Q: The target is a ComF family protein from the Patescibacteria group.

Target sequence: MESRFGHLAIEALFPRFCVSCKREGFLMCQTCLDHWTPVSVPAFCAFCGVMGSTWTCGKCRKDVYLDGLTPFISYGNPLFRELLFSWKYDGDQSVQEIFLRSLRRALPSFSLPTSVSCVTYVPLHSSRERFRGFDQALQIAQWAGELFDLPIQTLVYRAQRTVPRARTKQEERRVGEMDDVFKLIDGVSIPEYILLCDDVFTSGSTMDAVARVLKKHGAKTVWGFVLAKGG

Starting minibinder: MKLSEEEKKELLKELSEFYQEHVDKAFGKKKEEGANENYMMNAILAYRNAKYKGNEDLAEVLKELMRKVYKERDFDPEFKEYAEDVLKE

Computed backbone of the complex, before any changes:
Amino acid sequence: MESRFGHLAIEALFPRFCVSCKREGFLMCQTCLDHWTPVSVPAFCAFCGVMGSTWTCGKCRKDVYLDGLTPFISYGNPLFRELLFSWKYDGDQSVQEIFLRSLRRALPSFSLPTSVSCVTYVPLHSSRERFRGFDQALQIAQWAGELFDLPIQTLVYRAQRTVPRARTKQEERRVGEMDDVFKLIDGVSIPEYILLCDDVFTSGSTMDAVARVLKKHGAKTVWGFVLAKGG
Amino acid sequence: MKLSEEEKKELLKELSEFYQEHVDKAFGKKKEEGANENYMMNAILAYRNAKYKGNEDLAEVLKELMRKVYKERDFDPEFKEYAEDVLKE
Repeated sequence: MESRFGHLAIEALFPRFCVSCKREGFLMCQTCLDHWTPVSVPAFCAFCGVMGSTWTCGKCRKDVYLDGLTPFISYGNPLFRELLFSWKYDGDQSVQEIFLRSLRRALPSFSLPTSVSCVTYVPLHSSRERFRGFDQALQIAQWAGELFDLPIQTLVYRAQRTVPRARTKQEERRVGEMDDVFKLIDGVSIPEYILLCDDVFTSGSTMDAVARVLKKHGAKTVWGFVLAKGG
Repeated sequence: MKLSEEEKKELLKELSEFYQEHVDKAFGKKKEEGANENYMMNAILAYRNAKYKGNEDLAEVLKELMRKVYKERDFDPEFKEYAEDVLKE
């Protein structure tokens, strides 16, 4: 209980060091934050990667409902992933200011359909929200509402946990396996042109399951907005 | 600081217990969702700080702790990929 090493465990957590320049005292110092310009993600179909457009390509559109995706940064960026997981799992709320300032700086470079008139988000399961005390997808939707001057509306809820069978990464998140996971909120009117937010897009099965519910109930365009695109 | 191999084993045990107590306070003793990721994230951040401070023996022990936790526990797939990449550094 009284350990000669206990102070080392505490000292390892402090002070914080800037993830970019390693200067003591901050998770990301103001100088690095002022100059951080995340690399643009190329225009490609979010599902298959064919280049040329951020719209879902004609081949993938046969099997999916999400019309396109605007990511902020590549998921493989090591600085981004450390900030993301500090936010999600260490609860470091200072990351919110870092992301919001960076998103504001990138605003002129975002491309999305001008017809979009409402922001929504991929809902958390209620047990997960109580556990962590906040919802990253909702926070990103709040930022998108500010950035694009759009109203925010909760349109769907998660009716059950996603519990996929163990399998290879390519097989894990097939589109369609998330049928009946998401349902409309009782009594909502579904806008025709929707910006759908989440933190990360990988296979896209989660976002596409929400897009499917929205399109079956009147949406014409469902466009994704995420902090990062994997793959 | 230089540590013997026996001192490194003792430190590993003490760090493991320290971070587990921290996780238990935050998440309860039952393995709630996110608890494993929080444990590993604490270890990763501590490892980064030890490296930045030049404390090589502490960094070595913390990396061994990370390997043990990675092997013994389940993680969200996206976090698992991140943790694996940190371990390869």

A: The complexes discussed here are computer models, so both structures and binding outcomes are predicted rather than measured.

Q: Does R48K/Y52K/K53R/F79M improve or worsen binding to the target?

A: It greatly worsens predicted binding. In the starting binder, Arg48 forms a salt bridge with target Glu82, Tyr52 and Lys53 lie against target Phe17, and Phe79 meets target Phe85 and Tyr89. Lys53 also hydrogen-bonds to the target backbone. The variant cannot be placed reliably, so no single mutation can be blamed. The starting design remains the parent sequence.

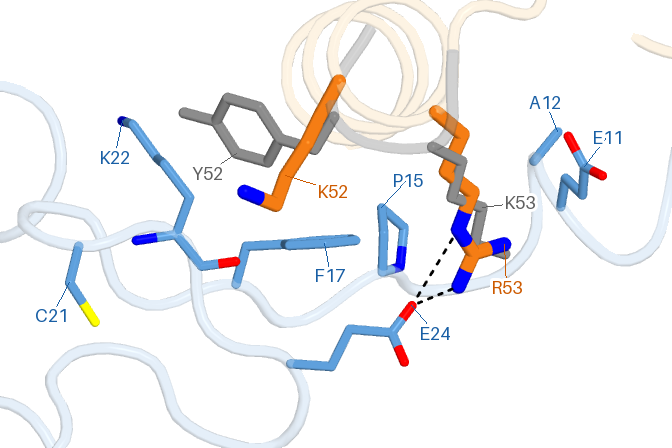
K53R/Y52K near target Glu11, Phe17 and Lys22, with old side chains gray, new ones orange and target residues blue. Only one of the repeated predictions is pictured each time, with dashes for its possible hydrogen bonds; the text follows the consensus of the predictions, so the two can differ.

Q: With F18Y/N42Q, does the binder become less sticky toward the target?

A: No, it is predicted to become stickier. Binder Tyr18 keeps the ring contact with target Ala9 and Ile10, while Gln42, like the asparagine before it, only grazes the target. Binder Glu14 gains a hydrogen bond to the backbone of target Phe5. These small changes do not clearly explain the gain, but both mutations enter the parent sequence.

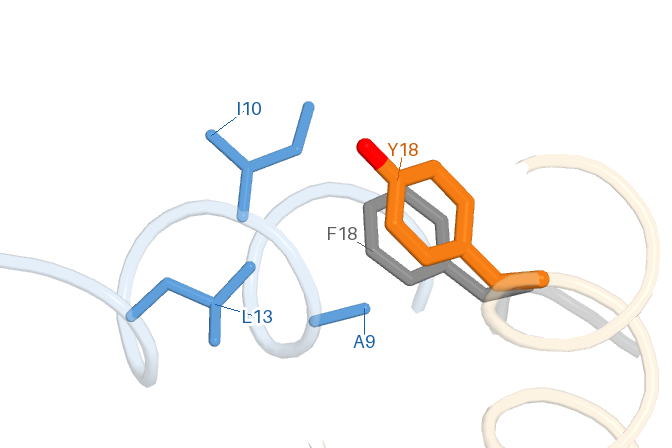
F18Y beside target Ala9, Ile10 and Leu13.

Q: Would Y52N/E78L make this binder worse or better at binding?

A: Better, according to the prediction, and both mutations are kept. Binder Asn52 still touches target Phe17 and Lys22. In helix 4, Leu78 gives up glutamate's hydrogen bond to target Thr202 but adds packing against target Tyr75 while staying against Val200 and Thr202. That largely nonpolar patch plausibly suits leucine, though its effect is not isolated.

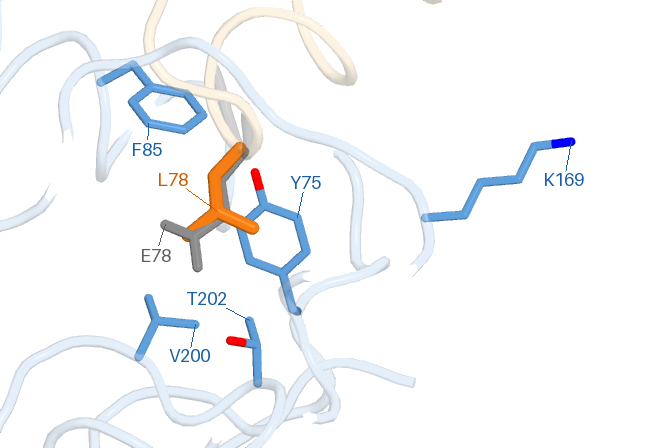
E78L among target Tyr75, Val200 and Thr202.

Q: How would you characterise the impact of Y19S/L58Q/D76E/Y82R on the bound state?

A: The modelled bound state is strongly destabilised. In the parent sequence, Tyr19 rests on target Leu13, and Tyr82 on target Arg81, Glu82 and Phe85. Both rings are removed, and a positive charge near target Arg81 may be unwelcome. No dependable arrangement emerges to confirm this.

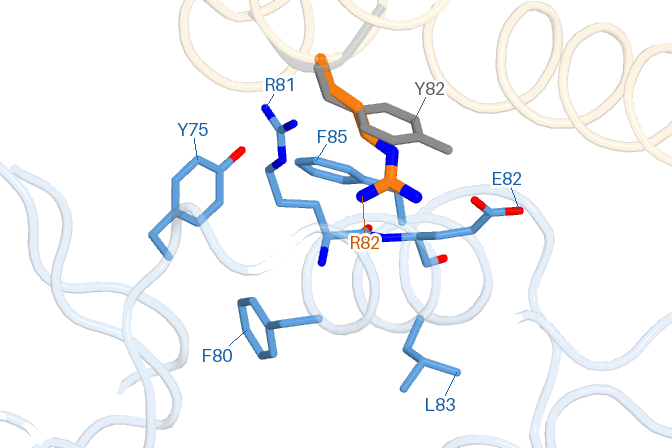
Y82R overlaid on the parent sequence's pose, near target Arg81, Glu82 and Phe85.

Q: Can you tell me whether Y18L/M41F improves or worsens binding?

A: Neither; it looks neutral in the prediction. Binder Phe41 reaches beyond methionine's contact with target Phe85 to Ser86, Tyr89 and Asp90. Binder Leu18, however, trades target Ala9 and Ile10 for Gly6. A gain and a loss may cancel, and the parent sequence stays unchanged.

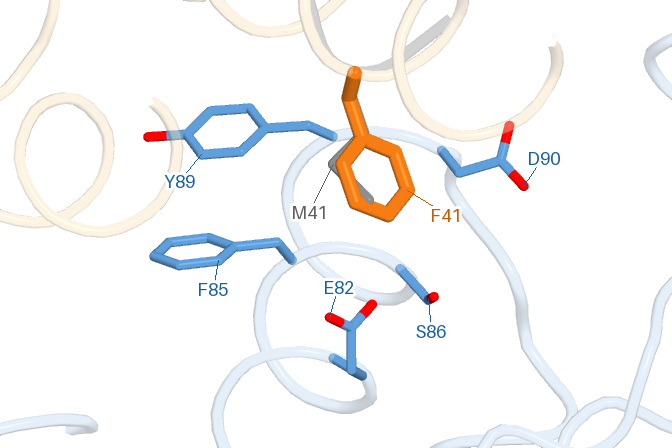
M41F beside target Phe85, Ser86, Tyr89 and Asp90.

Q: Does N49L/Y82D make the binder less sticky?

A: Yes, it is predicted to be far less sticky. Binder Asn49, in helix 2, hydrogen-bonds to the target backbone at Ala12, Leu13 and Pro15, which a leucine side chain cannot do. Binder Asp82 replaces a packed ring with a negative charge near target Glu82. Either could hurt, but the variant's placement is too uncertain to tell.

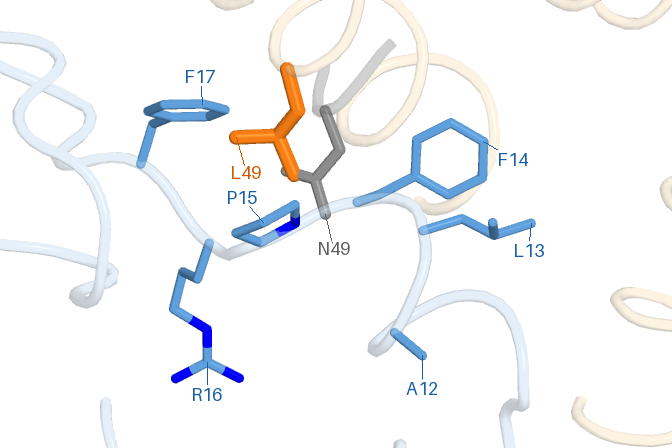
N49L near target Ala12, Leu13, Pro15 and Phe17.

Q: Hypothetically, would N52F/K53W make binding worse or better?

A: Much worse, as modelled. Binder Phe52 touches the same target residues as asparagine, Phe17 and Lys22. Binder Trp53 stays against target Phe17 but loses lysine's hydrogen bonds to the backbone of target Glu11 and Phe14. This stretch of the target seems to need polar partners more than extra aromatic bulk.

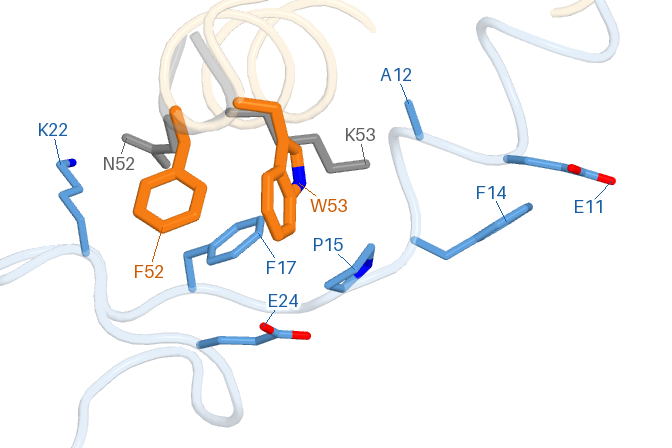
N52F/K53W near target Glu11, Phe14, Phe17 and Lys22.

Q: What does L11I/G34Y/N49M/Y82D do to the bound state?

A: It is predicted to destabilise it severely. In the parent sequence, Leu11 touches target Phe5 and Leu8, and Gly34 skims target Tyr89. The variant finds no convincing fit. It again removes binder Asn49's hydrogen-bonding amide and Tyr82's ring, making those losses reasonable suspects without clearing the other mutations.

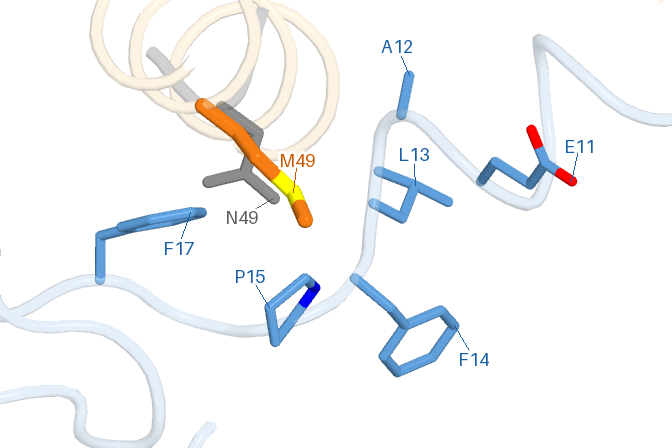
N49M overlaid on the parent sequence's pose, near target Ala12, Leu13, Pro15 and Phe17.

Q: Does R48N/P77L improve or worsen binding?

A: It worsens computed binding sharply. Binder Arg48 both packs against target Glu82 and pairs with its charge, whereas the shorter, neutral Asn48 offers only a hydrogen bond. Binder position 77 has no lasting target contact either way, although replacing proline could alter the start of helix 4. The lost salt bridge is the more direct candidate.

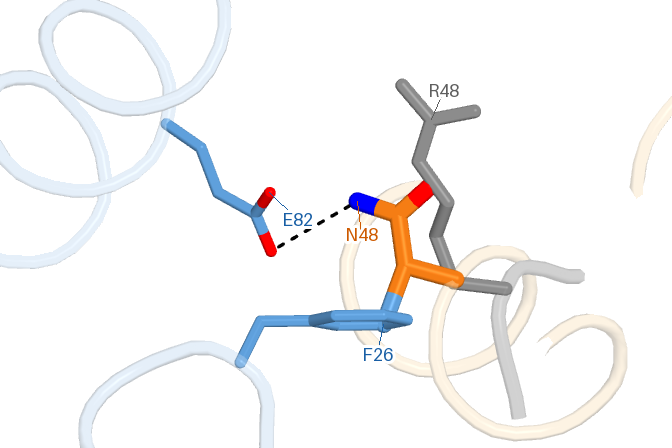
R48N with target Phe26 and Glu82.

Q: With Y19V/F75W, does the binder become less sticky?

A: Yes, less sticky in the model. Binder Val19 apparently cannot reach target Leu13 as tyrosine does, and other helix 1 contacts disappear, including binder Glu7's salt bridge to target Arg4. Binder loop position 75 makes no consistent target contact with either ring.

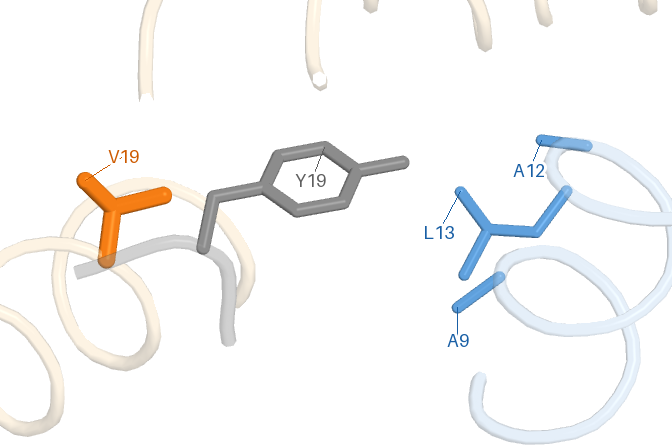
Y19V near target Ala9, Ala12 and Leu13.

Q: Would E33L/N49E make this a worse or a better binder?

A: Worse, by prediction. Binder Leu33 loses glutamate's hydrogen bond to target Ser127. Binder Glu49 touches target Pro15 and Phe17 but lacks asparagine's bonds to the target backbone. That makes chemical sense, since a charged carboxylate cannot donate hydrogen bonds to backbone carbonyls, though either mutation may contribute.

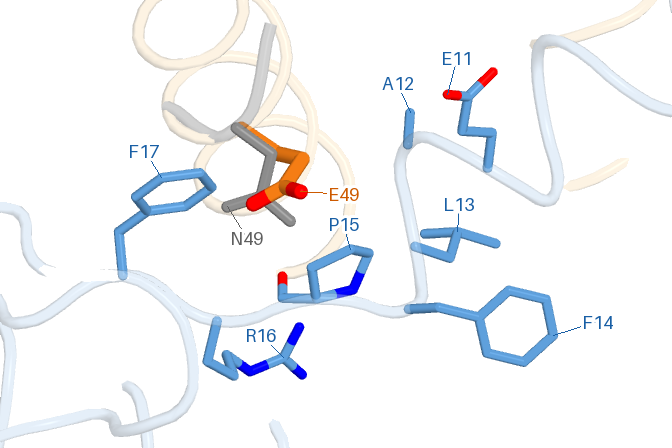
N49E beside target Ala12, Leu13, Pro15 and Phe17.

Q: How does E14Y/N52E affect the bound state?

A: The computed bound state is destabilised. Binder Glu14 hydrogen-bonds to target Ser3 and the Phe5 backbone, near the start of a helix, where acidic side chains often fit well. Tyr14 instead only lies against target Phe5 and Gly6. Binder Glu52 keeps asparagine's contacts, so position 14 shows the clearer loss.

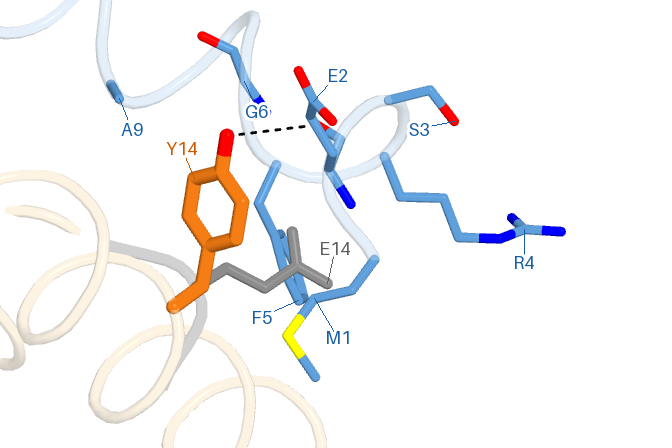
E14Y near target Ser3, Phe5 and Gly6.

Q: Can you tell me whether D24E/N49S/K53Q/Y82F improves or worsens binding?

A: It improves predicted binding, and all four mutations join the parent sequence. Of asparagine's backbone bonds, binder Ser49 keeps the one to target Pro15, and it now touches target Phe14. Binder Gln53 bonds to the target backbone at Leu13 instead of Glu11 and Phe14. Binder Phe82 preserves tyrosine's packing, while Glu24 stays off the interface.

Elsewhere, binder Leu15 gains target Ile10 and Phe14, and Tyr18 hydrogen-bonds to target Glu11. Smaller polar residues may let target Phe14 settle against the binder, but this round cannot divide the credit.

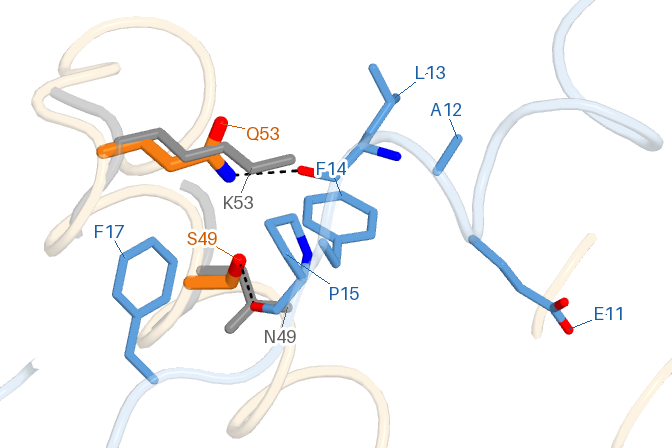
N49S/K53Q beside target Leu13, Phe14, Pro15 and Phe17.

Q: Is the E14N/I44K/A46L/L78I variant less sticky?

A: Yes, it is expected to be much less sticky, despite a new salt bridge from binder Lys44 to target Glu82. Binder Asn14 loses target Ser3, and Ile78 exchanges packing on target Tyr75 and Thr202 for Phe85. Binder Leu46 puts more bulk than alanine against target Phe14, which may help explain why the whole binder shifts.

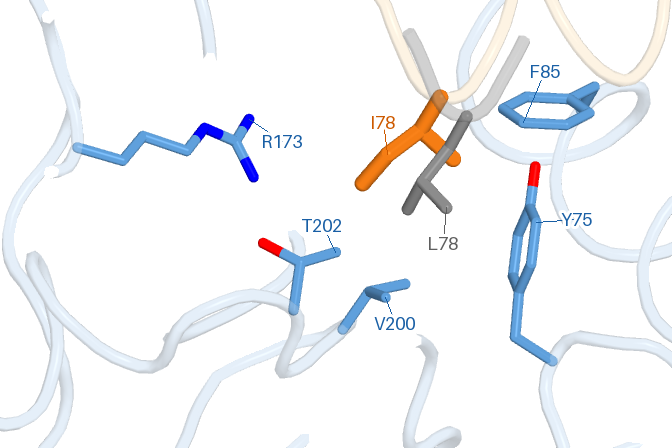
L78I among target Tyr75, Phe85, Val200 and Thr202.

Q: Would L78G/F79M make binding worse or better?

A: Worse in the prediction. Binder Met79 retains phenylalanine's contacts with target Phe85 and Tyr89, but Gly78 has no side chain to fill leucine's place against target Tyr75, Val200 and Thr202. The backbone bond to Tyr75 also goes, and glycine may loosen the binder's helix.

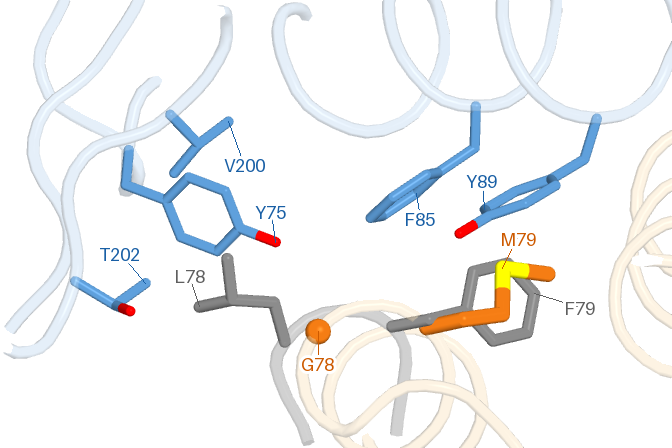
L78G/F79M near target Tyr75, Phe85, Tyr89 and Val200.

Q: How would you characterise the impact of N52R/V61I on the bound state?

A: It is destabilised in the model. Binder Arg52 keeps asparagine's contact with target Phe17, adds target Lys22, and hydrogen-bonds to the backbone of target Cys18 and Val19. Binder position 61 remains away from the target. The contacts do not explain this result; extra bonds need not mean a better design.

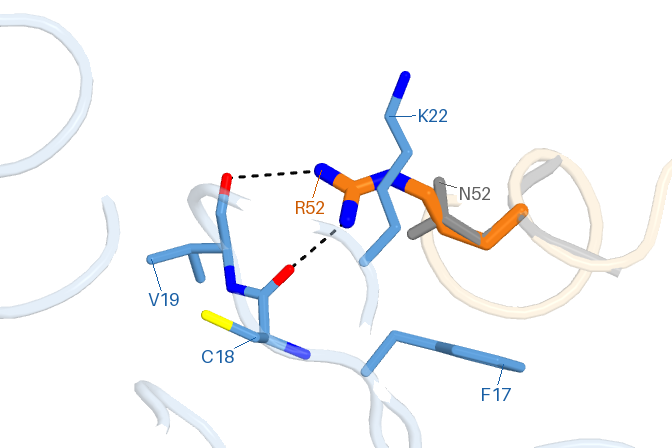
N52R beside target Phe17, Cys18, Val19 and Lys22.

Q: Does Y18E/S49G improve or worsen binding?

A: It worsens predicted binding. Binder Glu18 still touches target Ile10 but loses tyrosine's contact with target His7 and its hydrogen bond to Glu11, whose charge may now repel it. Binder Gly49 gives up serine's bond to target Pro15 and most of its packing.

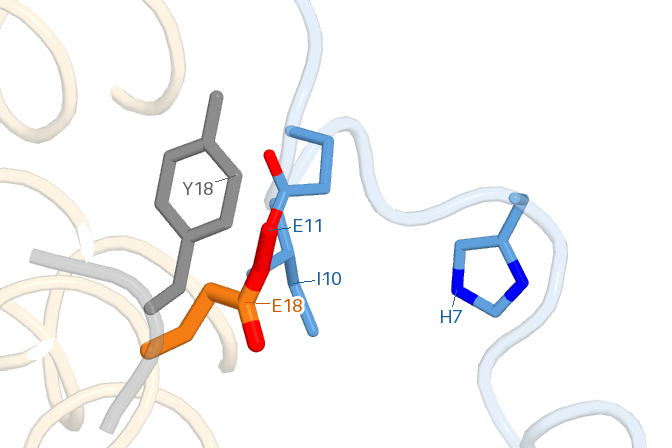
Y18E with target His7, Ile10 and Glu11.

Q: With A46M/S49W, does the binder become less sticky?

A: Yes, far less sticky as modelled. Binder Met46 still meets target Phe14, but Trp49 loses serine's contact with that ring and its bond to target Pro15. The binder moves, and its Tyr18 and Gln53 lose their hydrogen bonds too. Crowding by the two larger side chains is a plausible cause.

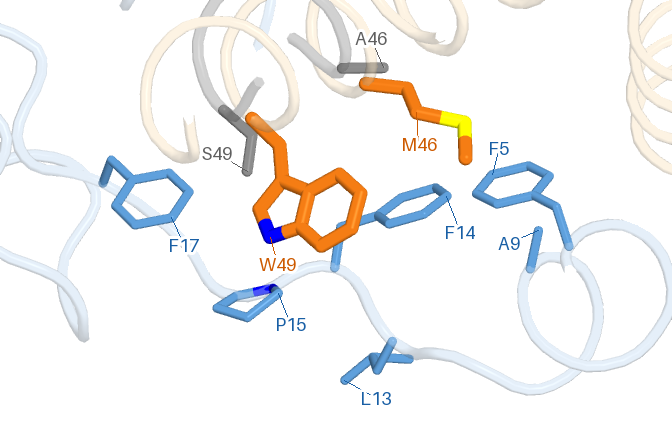
A46M/S49W near target Leu13, Phe14, Pro15 and Phe17.

Q: Which design is best overall?

A: The one carrying F18Y/D24E/N42Q/N49S/Y52N/K53Q/E78L/Y82F. It is predicted to bind far better than the starting design, with a confidently modelled interface.

Its sequence: MKLSEEEKKELLKELSEYYQEHVEKAFGKKKEEGANENYMMQAILAYRSAKNQGNEDLAEVLKELMRKVYKERDFDPLFKEFAEDVLKE

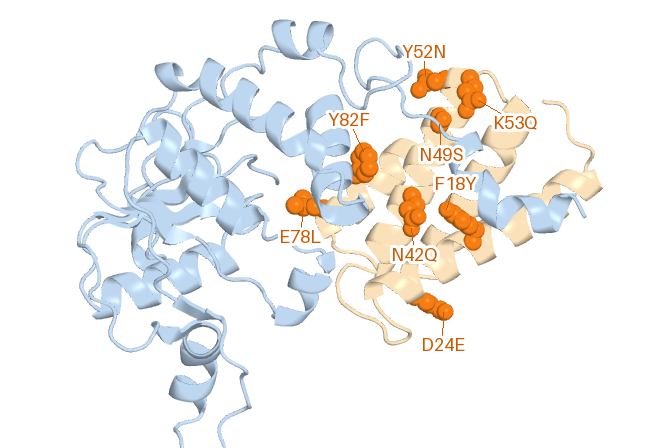
The whole final complex, with the target pale blue, the binder pale orange and side chains that differ from the start as orange spheres.

Q: What does this target want from a binder?

A: The predictions favor nonpolar packing in two regions. In one, binder Leu78 fits target Tyr75, Val200 and Thr202, while binder Met41, Phe79 and Phe82 gather around target Phe85. Salt bridges flank them, from binder Arg48 to target Glu82 and from binder Asp85 to target Arg81.

In the other, binder Leu15, Ala46, Leu58 and Leu62 surround target Phe14. Beside it, the predictions favor a compact hydrogen-bond donor at binder position 49 and a flexible one at 53, such as serine and glutamine, to meet the target backbone. Binder Glu14 and Tyr18 hold the target's first helix.

They argue against bulky residues at binder positions 46 and 49, a charge at 82, glycine at 49 or 78, and giving up Arg48 or Glu14. Because every round combines mutations, these preferences are inferences from recurring patterns rather than isolated effects.